User: The target is a 2OG-Fe(II) oxygenase from Rheinheimera.

Target sequence: MHSTPYHWPTSDNWLDSLSTPFYQQGYVVLPQALPADLCWALYQDVQQQPLTPAGVGRSGQHQLNNEVRRDQTLWLSEQNPVQQAYLARMAELQQWMNRRFFLGLVDFEAHYARYQQGDFYRTHLDAFAGRSNRVLSSVCYLNDCDSGGELVIYDGQQQQLEVVQPKAGTLVLFESCRFPHEVKAADSPRFSIAGWFRHNTSIQGLIDPSR

Starting minibinder sequence: SILTGLRRAREFGEPESADFLIKYLIRMGSDEATYAQLRDEFPDELAAVDEADLTPAELARYRAIKAR

Predicted starting complex, target first:
Amino acid sequence: MHSTPYHWPTSDNWLDSLSTPFYQQGYVVLPQALPADLCWALYQDVQQQPLTPAGVGRSGQHQLNNEVRRDQTLWLSEQNPVQQAYLARMAELQQWMNRRFFLGLVDFEAHYARYQQGDFYRTHLDAFAGRSNRVLSSVCYLNDCDSGGELVIYDGQQQQLEVVQPKAGTLVLFESCRFPHEVKAADSPRFSIAGWFRHNTSIQGLIDPSR
Amino acid sequence: SILTGLRRAREFGEPESADFLIKYLIRMGSDEATYAQLRDEFPDELAAVDEADLTPAELARYRAIKAR
């Protein structure tokens, strides 16, 4: 297996089209953002990976709690060629976000997420103000689900802003500290990649180390 | 740093990016030295933040930043 060079369309039109809605809303939903062949390759790869139940909490407080989340995960590795292709594509997006918004993002980490029938993730925030170095959250869907497994994005008043149905290749980006969100119970297996763009490791004396 | 990003946004005439970065500092929180620099170096940008864009918790932090 060799790495296929997958690049965001470098035309200013596609990347510019994300910047206005992202600036205005703090999140954006981008259908068909992942090339179909990369999406298919990742979907095939995830079937071969030893995913394990995901924990909750951060920094040495990672614990399994299946009343809060029931997905299985595996962190992506640059040693796996198709996973590296995804990470490289997201590194290009990181560079563009830094140029457009001057965010100073320094890295990106991501894991596969599998939700089997009945699996869910209750409403949560990916980063708490003053307690995390996560800046932007991403979700990229690897397969279609006709029902169940939706990502629901809320505002700070718990009002529903968006319901994102799993469609292969859809990329969702949102500010990690701003939007509570949940994954509704899956009706069929739902595969995705969840990832986070981060800035340096010091936030008011708190560190949210990678993995 | 985010302050470095603010200086670059001003240098390149990118007011949307500056506005985004100021709101980011309000939302994520930062140390007092950063907020003091924000008040001193970017007073007009800080004052221009639309309070309607902030949750009640973020708004309280914004007002505290400005009051110092």
């Amino acid at each position: 297996m060799h790495s296929t060079p997958y690049h965001w369309p470098t035309s200013d039109n596609w990347l510019d089209s994300l910047s206005t809605p992202f600036y205005q809303q703090g999140y954006v939903v981008l259908p068909q953002a992942l090339p179909a062949d990369l999406c298919w390759a990742l979907y095939q790869d995830v079937q071969q990976q030893p995913l394990t139940p995901a924990g909750v909490g951060r920094s040495g407080q990672h614990q399994l709690n299946n009343e809060v989340r029931r997905d299985q995960t595996l962190w992506l590795s640059e040693q796996n060629p198709v996973q590296q292709a995804y990470l490289a594509r997201m590194a290009e997006l990181q560079q563009w976000m830094n140029r457009r918004f001057f965010l100073g993002l320094v890295d990106f980490e991501a894991h596969y997420a599998r939700y089997q029938q009945g699996d869910f993730y209750r409403t949560h925030l990916d980063a708490f103000a003053g307690r995390s170095n996560r800046v932007l959250s991403s979700v990229c869907y690897l397969n279609d689900c006709d029902s169940g497994g939706e990502l629901v994005i809320y505002d700070g008043q718990q009002q529903q802003l968006e319901v994102v149905q799993p469609k292969a290749g859809t990329l969702v980006l949102f500010e990690s500290c701003r939007f509570p969100h949940e994954v509704k119970a899956a009706d069929s297996p739902r595969f995705s990649i969840a990832g986070w763009f981060r800035h340096n490791t010091s936030i008011q004396g708190l560190i949210d180390p990678s993995r | 740093s985010i302050l470095t990003g603010l200086r670059r946004a001003r240098e390149f005439g990118e007011p949307e990016s500056a506005d985004f970065l100021i709101k980011y500092l309000i939302r994520m929180g930062s140390d007092e030295a950063t907020y003091a620099q924000l008040r001193d170096e970017f007073p007009d940008e800080l004052a221009a933040v639309d309070e309607a864009d902030l949750t009640p918790a973020e708004l309280a932090r914004y007002r505290a930043i400005k009051a110092r």

Reply: All structures and effects discussed here come from computation, and none has been measured in an experiment.

User: The first mutant is F20Y. In the binder's second helix, F20 nestles among the target's F22, Y23, F101, L103 and E175. Does the edit do anything to binding at all?

Reply: Yes, it is predicted to strengthen binding greatly. Y20 keeps all those neighbors and adds a hydrogen bond to the target's E175. The binder's Y24 also comes to rest against E175, although its R27 loses a salt bridge there and its S17 and M28 each give up a contact. Tyrosine probably suits this site because its ring fills the hydrophobic patch while its hydroxyl reaches the acid beside it. F20Y joins the baseline.

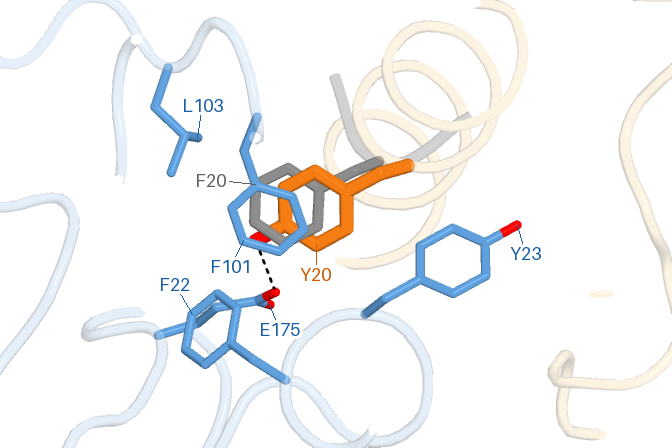
F20Y among the target's F22, Y23, F101, L103 and E175, with the old side chain in gray, the new one in orange and target residues in blue. These views use one predicted model apiece and draw its polar contacts as dashes; the description keeps to bonds found in a majority of the models.

User: E16, in the same helix, forms a salt bridge with the target's R100. What impact does E16I have on binding strength?

Reply: Predicted binding strength falls sharply. The mutant has no reliable placement on the target, so its contacts cannot be read. Isoleucine has no charge to offer the arginine, and the missing salt bridge is a likely cause. The baseline keeps E16.

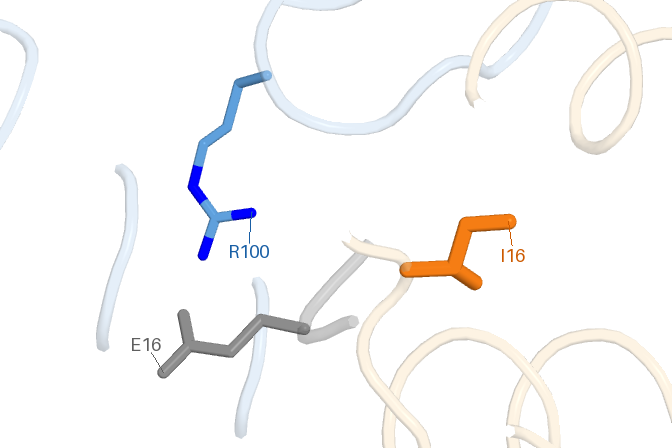
E16I beside the target's R100, with the mutant laid onto the baseline's pose.

User: The binder's D19, also in the second helix, hydrogen-bonds to the target's Y23. Would D19E be a stronger or a weaker candidate?

Reply: Much weaker, by the predictions. E19 makes no lasting contact with the target, and the binder shifts. Its S17 now bonds to Y23 and its M28 regains a backbone bond to the target's G130, but E16 and S17 lose their links to the target's R100, and Y20 leaves F101. The charge is unchanged, so the extra carbon probably puts the acid in the wrong place. D19 stays.

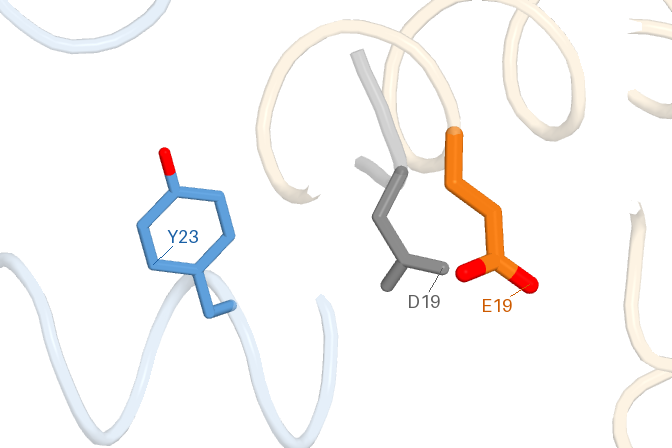
D19E next to the target's Y23.

User: Farther along that helix, R27 lies against the target's R178, bringing two positive charges close together. Is R27I expected to enhance or reduce affinity?

Reply: It is expected to reduce it. I27 still touches R178, and the binder's M28 meets the target's C177, but its Y24 loses contact with the target's E175. Removing the like charge brings no net benefit. A long, flexible, polar side chain may fit here better than a branched hydrophobic one. R27 is retained.

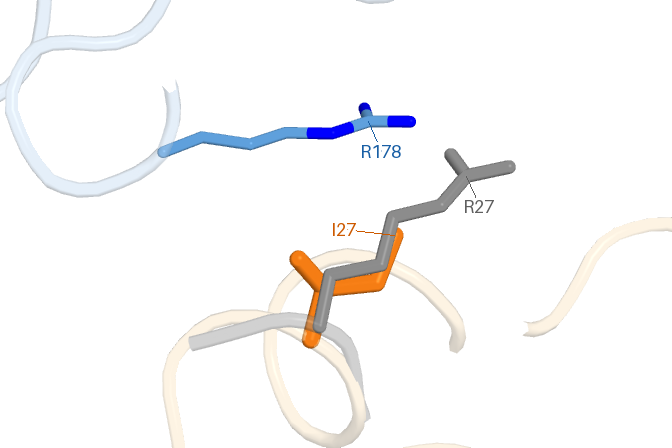
R27I alongside the target's R178.

User: In the binder's first helix, R8 leans on F102, which sits in a target loop. How does R8Y change binding?

Reply: It badly erodes predicted binding. Y8 still touches F102, and the binder's M28 picks up the target's C177, so the contacts do not explain the loss. Arginine can lay its flat, charged end against an aromatic ring, which may be something tyrosine cannot replace. The baseline is unchanged.

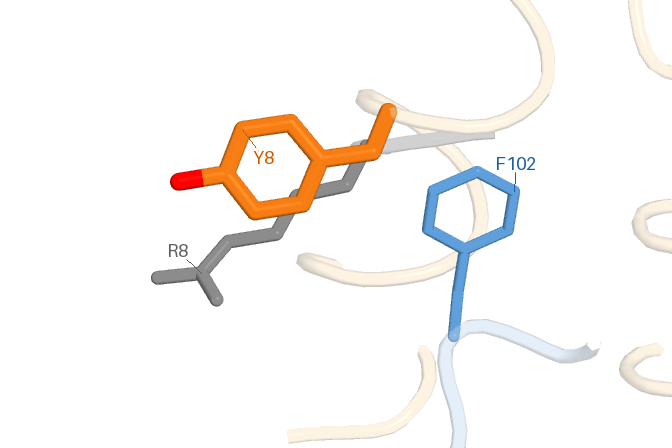
R8Y against the target's F102.

User: Near the start of the binder's second helix, S17 hydrogen-bonds to the backbone of the target's R100 and touches F102. Does S17P make any difference to binding?

Reply: Yes, it strengthens binding in the model. P17 gives up the hydrogen bond but rests against both F101 and F102 of the target. Proline's nonpolar ring is a good partner for aromatic side chains, and a helix tolerates proline in its first turn. The added packing seems to outweigh the lost bond. S17P is carried forward with F20Y.

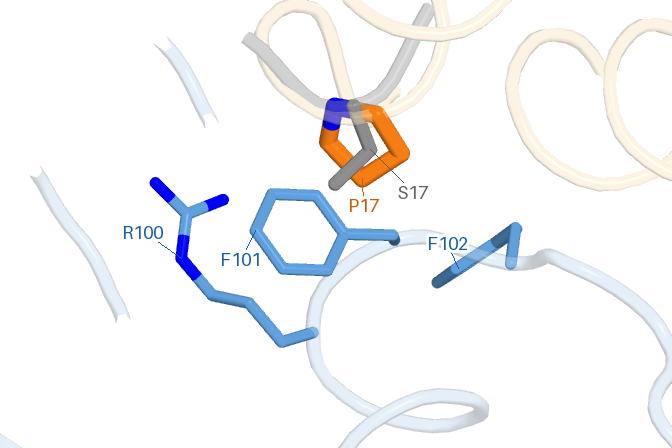
S17P near the target's R100, F101 and F102.

User: The binder's R27 still sits against the target's like-charged R178. Identify the impact of R27F on binding strength.

Reply: Computed binding strength drops steeply, and no dependable bound arrangement emerges. Phenylalanine could in principle stack on the target's arginine, but both hydrophobic replacements have now fared worse than R27. That suggests this position prefers a polar, flexible residue. R27 stays.

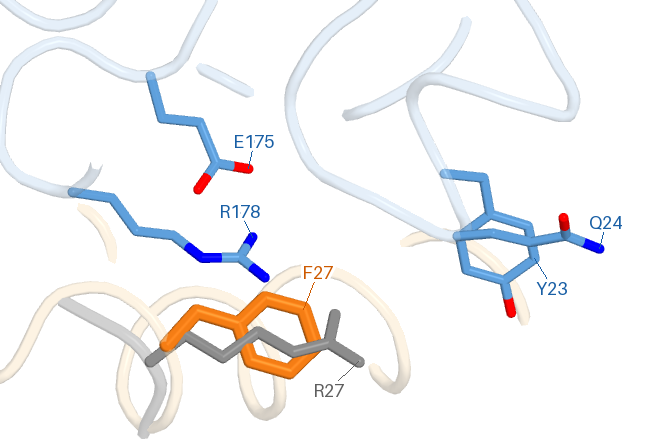
R27F with the target's Y23, Q24, E175 and R178, the mutant laid onto the baseline's pose.

User: L21, in the binder's second helix, presses against the target's F102 and L103. Would L21A make a stronger or a weaker candidate?

Reply: Far weaker, it seems from the prediction, which cannot settle on a position for the binder. Alanine is probably too short to reach those two hydrophobic residues and would leave a gap in the middle of the interface. The baseline keeps L21.

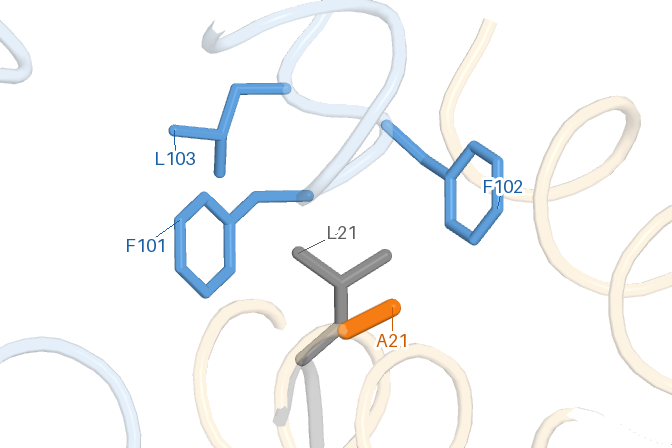
L21A by the target's F101, F102 and L103.

User: G5, in the binder's first helix, only grazes the target's F102. Should G5A be affinity-enhancing or affinity-reducing?

Reply: It is expected to be strongly reducing. How this mutant would sit on the target is uncertain. Alanine usually favors a helix more than glycine does, but here the lack of a side chain may leave room for F102 or for the binder's own packing. Even a methyl group could crowd that space. G5 remains.

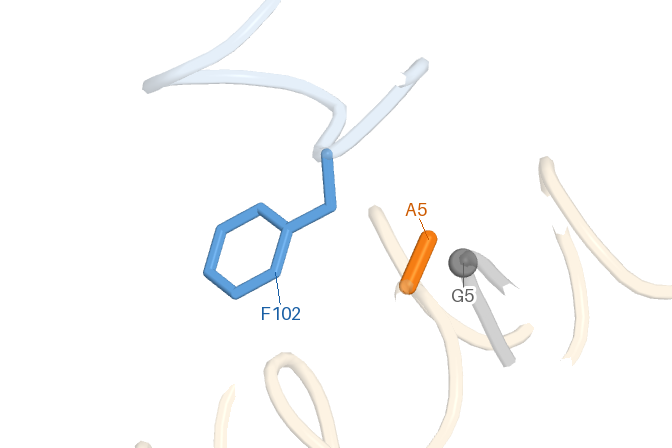
G5A close to the target's F102.

User: E14, in the loop between the binder's first two helices, also touches the target's F102. Briefly, what does E14F do to binding?

Reply: It erodes binding heavily in the prediction. F14 still lies against F102, so the contacts offer no clear reason. Perhaps the loop needs a polar residue, or the ring disturbs its shape. The edit is not kept.

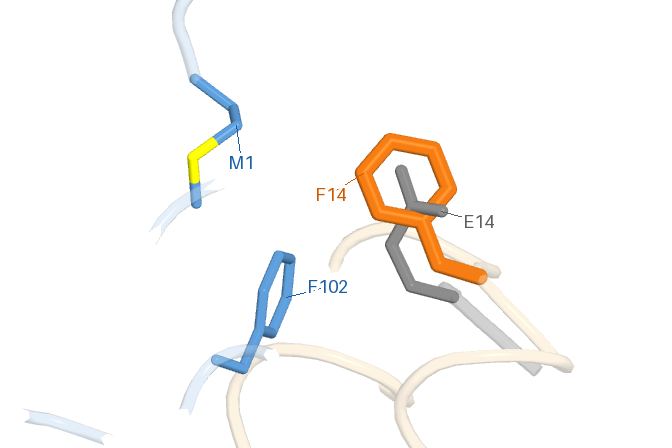
E14F with the target's M1 and F102.

User: In the current baseline, the binder's E16 touches the target's Y23 as well as pairing with R100. Does E16G affect binding at all?

Reply: Yes, it is predicted to weaken binding severely, with no trustworthy docked position. Glycine removes the side chain and may also loosen the helix. Since isoleucine fares badly too, the simplest inference is that this position needs its negative charge opposite R100. E16 stays.

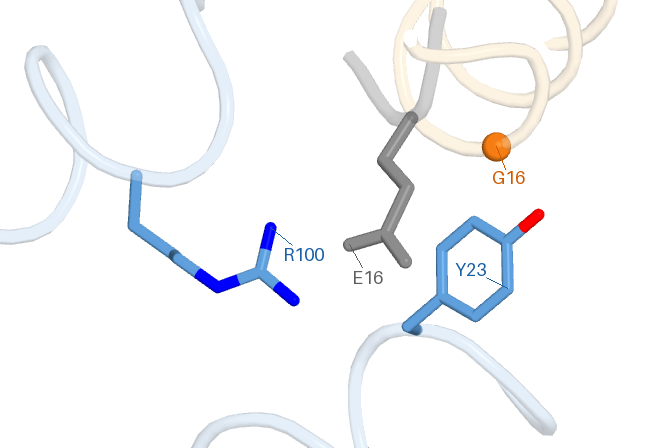
E16G near the target's Y23 and R100, with the mutant laid onto the baseline's pose.

User: E58, in the binder's fifth helix, makes a salt bridge with the target's R178. What is the impact of E58R on binding strength?

Reply: Modelled binding strength decreases greatly, and the mutant finds no convincing fit. Reversing the charge would turn an attraction into a repulsion. The binder's R27 is already close to R178, so E58 may be what makes that pair of positive charges tolerable. The baseline keeps E58.

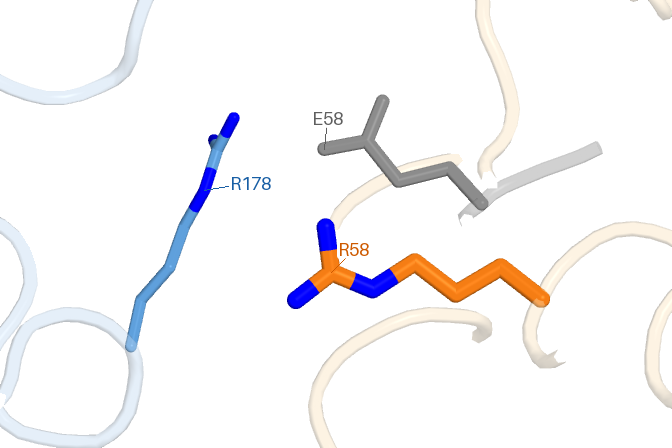
E58R near the target's R178.

User: I2, at the start of the binder's first helix, rests on H199 in a target loop. Is I2T a stronger or a weaker candidate?

Reply: It looks much weaker in the predictions. T2 has no consistent contact with the target. The binder's Y24 also loses the target's E175, while its M28 gains a backbone hydrogen bond to G130. Threonine is branched like isoleucine but smaller and more polar, so it probably covers the histidine ring poorly. I2 is retained.

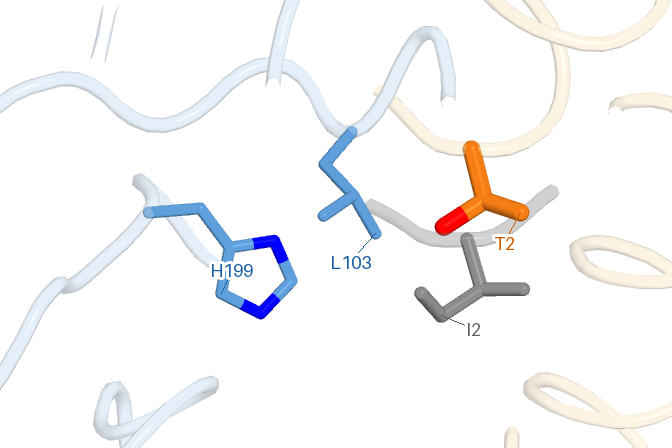
I2T with the target's L103 and H199.

User: M28, late in the binder's second helix, lies against A129 in a target loop. Is M28S expected to raise or lower affinity?

Reply: It is expected to raise it. S28 only brushes the target's A129 and C177, so new contacts do not account for the gain. Methionine's partners have varied from mutant to mutant, which hints that it has no snug site here and that a small polar residue is easier to accommodate. M28S joins F20Y and S17P in the baseline.

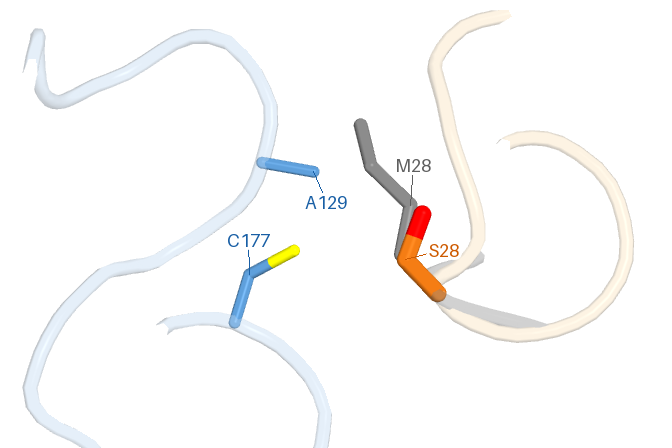
M28S beside the target's A129 and C177.

User: The binder's Y20 sits among the target's F22, Y23, F101 and L103 and hydrogen-bonds to E175. How does Y20F change binding in this baseline?

Reply: It sharply erodes computed binding. F20 touches the same residues but cannot make the hydrogen bond. The binder shifts, its Y24 leaves the target's E175, and its E58 loses the salt bridge to the target's R178. Together with F20Y, this suggests that the hydroxyl helps hold the whole binder in place. Y20 stays.

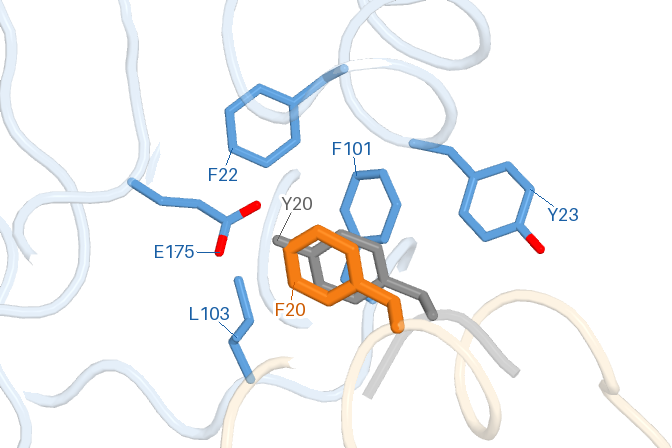
Y20F among the target's F22, Y23, F101, L103 and E175.

User: Which design comes out best overall?

Reply: The one carrying S17P, F20Y and M28S. It is predicted to bind far better than the starting design, and its interface is modelled with confidence.

Its sequence is: SILTGLRRAREFGEPEPADYLIKYLIRSGSDEATYAQLRDEFPDELAAVDEADLTPAELARYRAIKAR

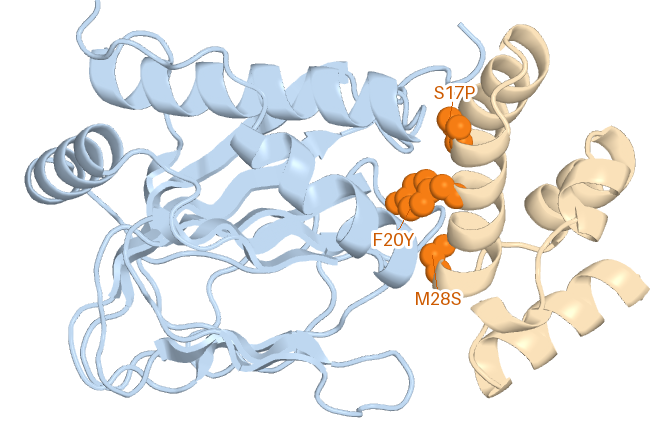
The whole final complex, with the target in pale blue, the binder in pale orange and the side chains that differ from the start as orange spheres.

User: What does this target want from a binder?

Reply: The predictions favor close nonpolar packing on the target's F22, Y23, F101, F102 and L103, mostly from the binder's second helix. That means tyrosine at binder position 20, with its hydroxyl reaching the target's E175, proline at 17 and a full-sized hydrophobic residue such as leucine at 21. The binder's R8, A9 and E14 also surround the target's F102, while its I2 covers H199 and its Y24 meets V135 and E175.

Around that core, they favor acids at binder positions 16 and 58, facing the target's R100 and R178, and the short aspartate at 19 for the target's Y23. Small residues do best at binder positions 5 and 28, glycine and serine respectively, and arginine does best of those tried at 27.

They disfavor removing or reversing the acidic charges at binder positions 16 and 58, lengthening 19, shrinking 2 or 21, enlarging 5 and dropping the hydroxyl at 20. Aromatic rings at 8 or 14 and hydrophobic replacements at 27 are also best avoided, however well they might seem to match their neighbors on the target.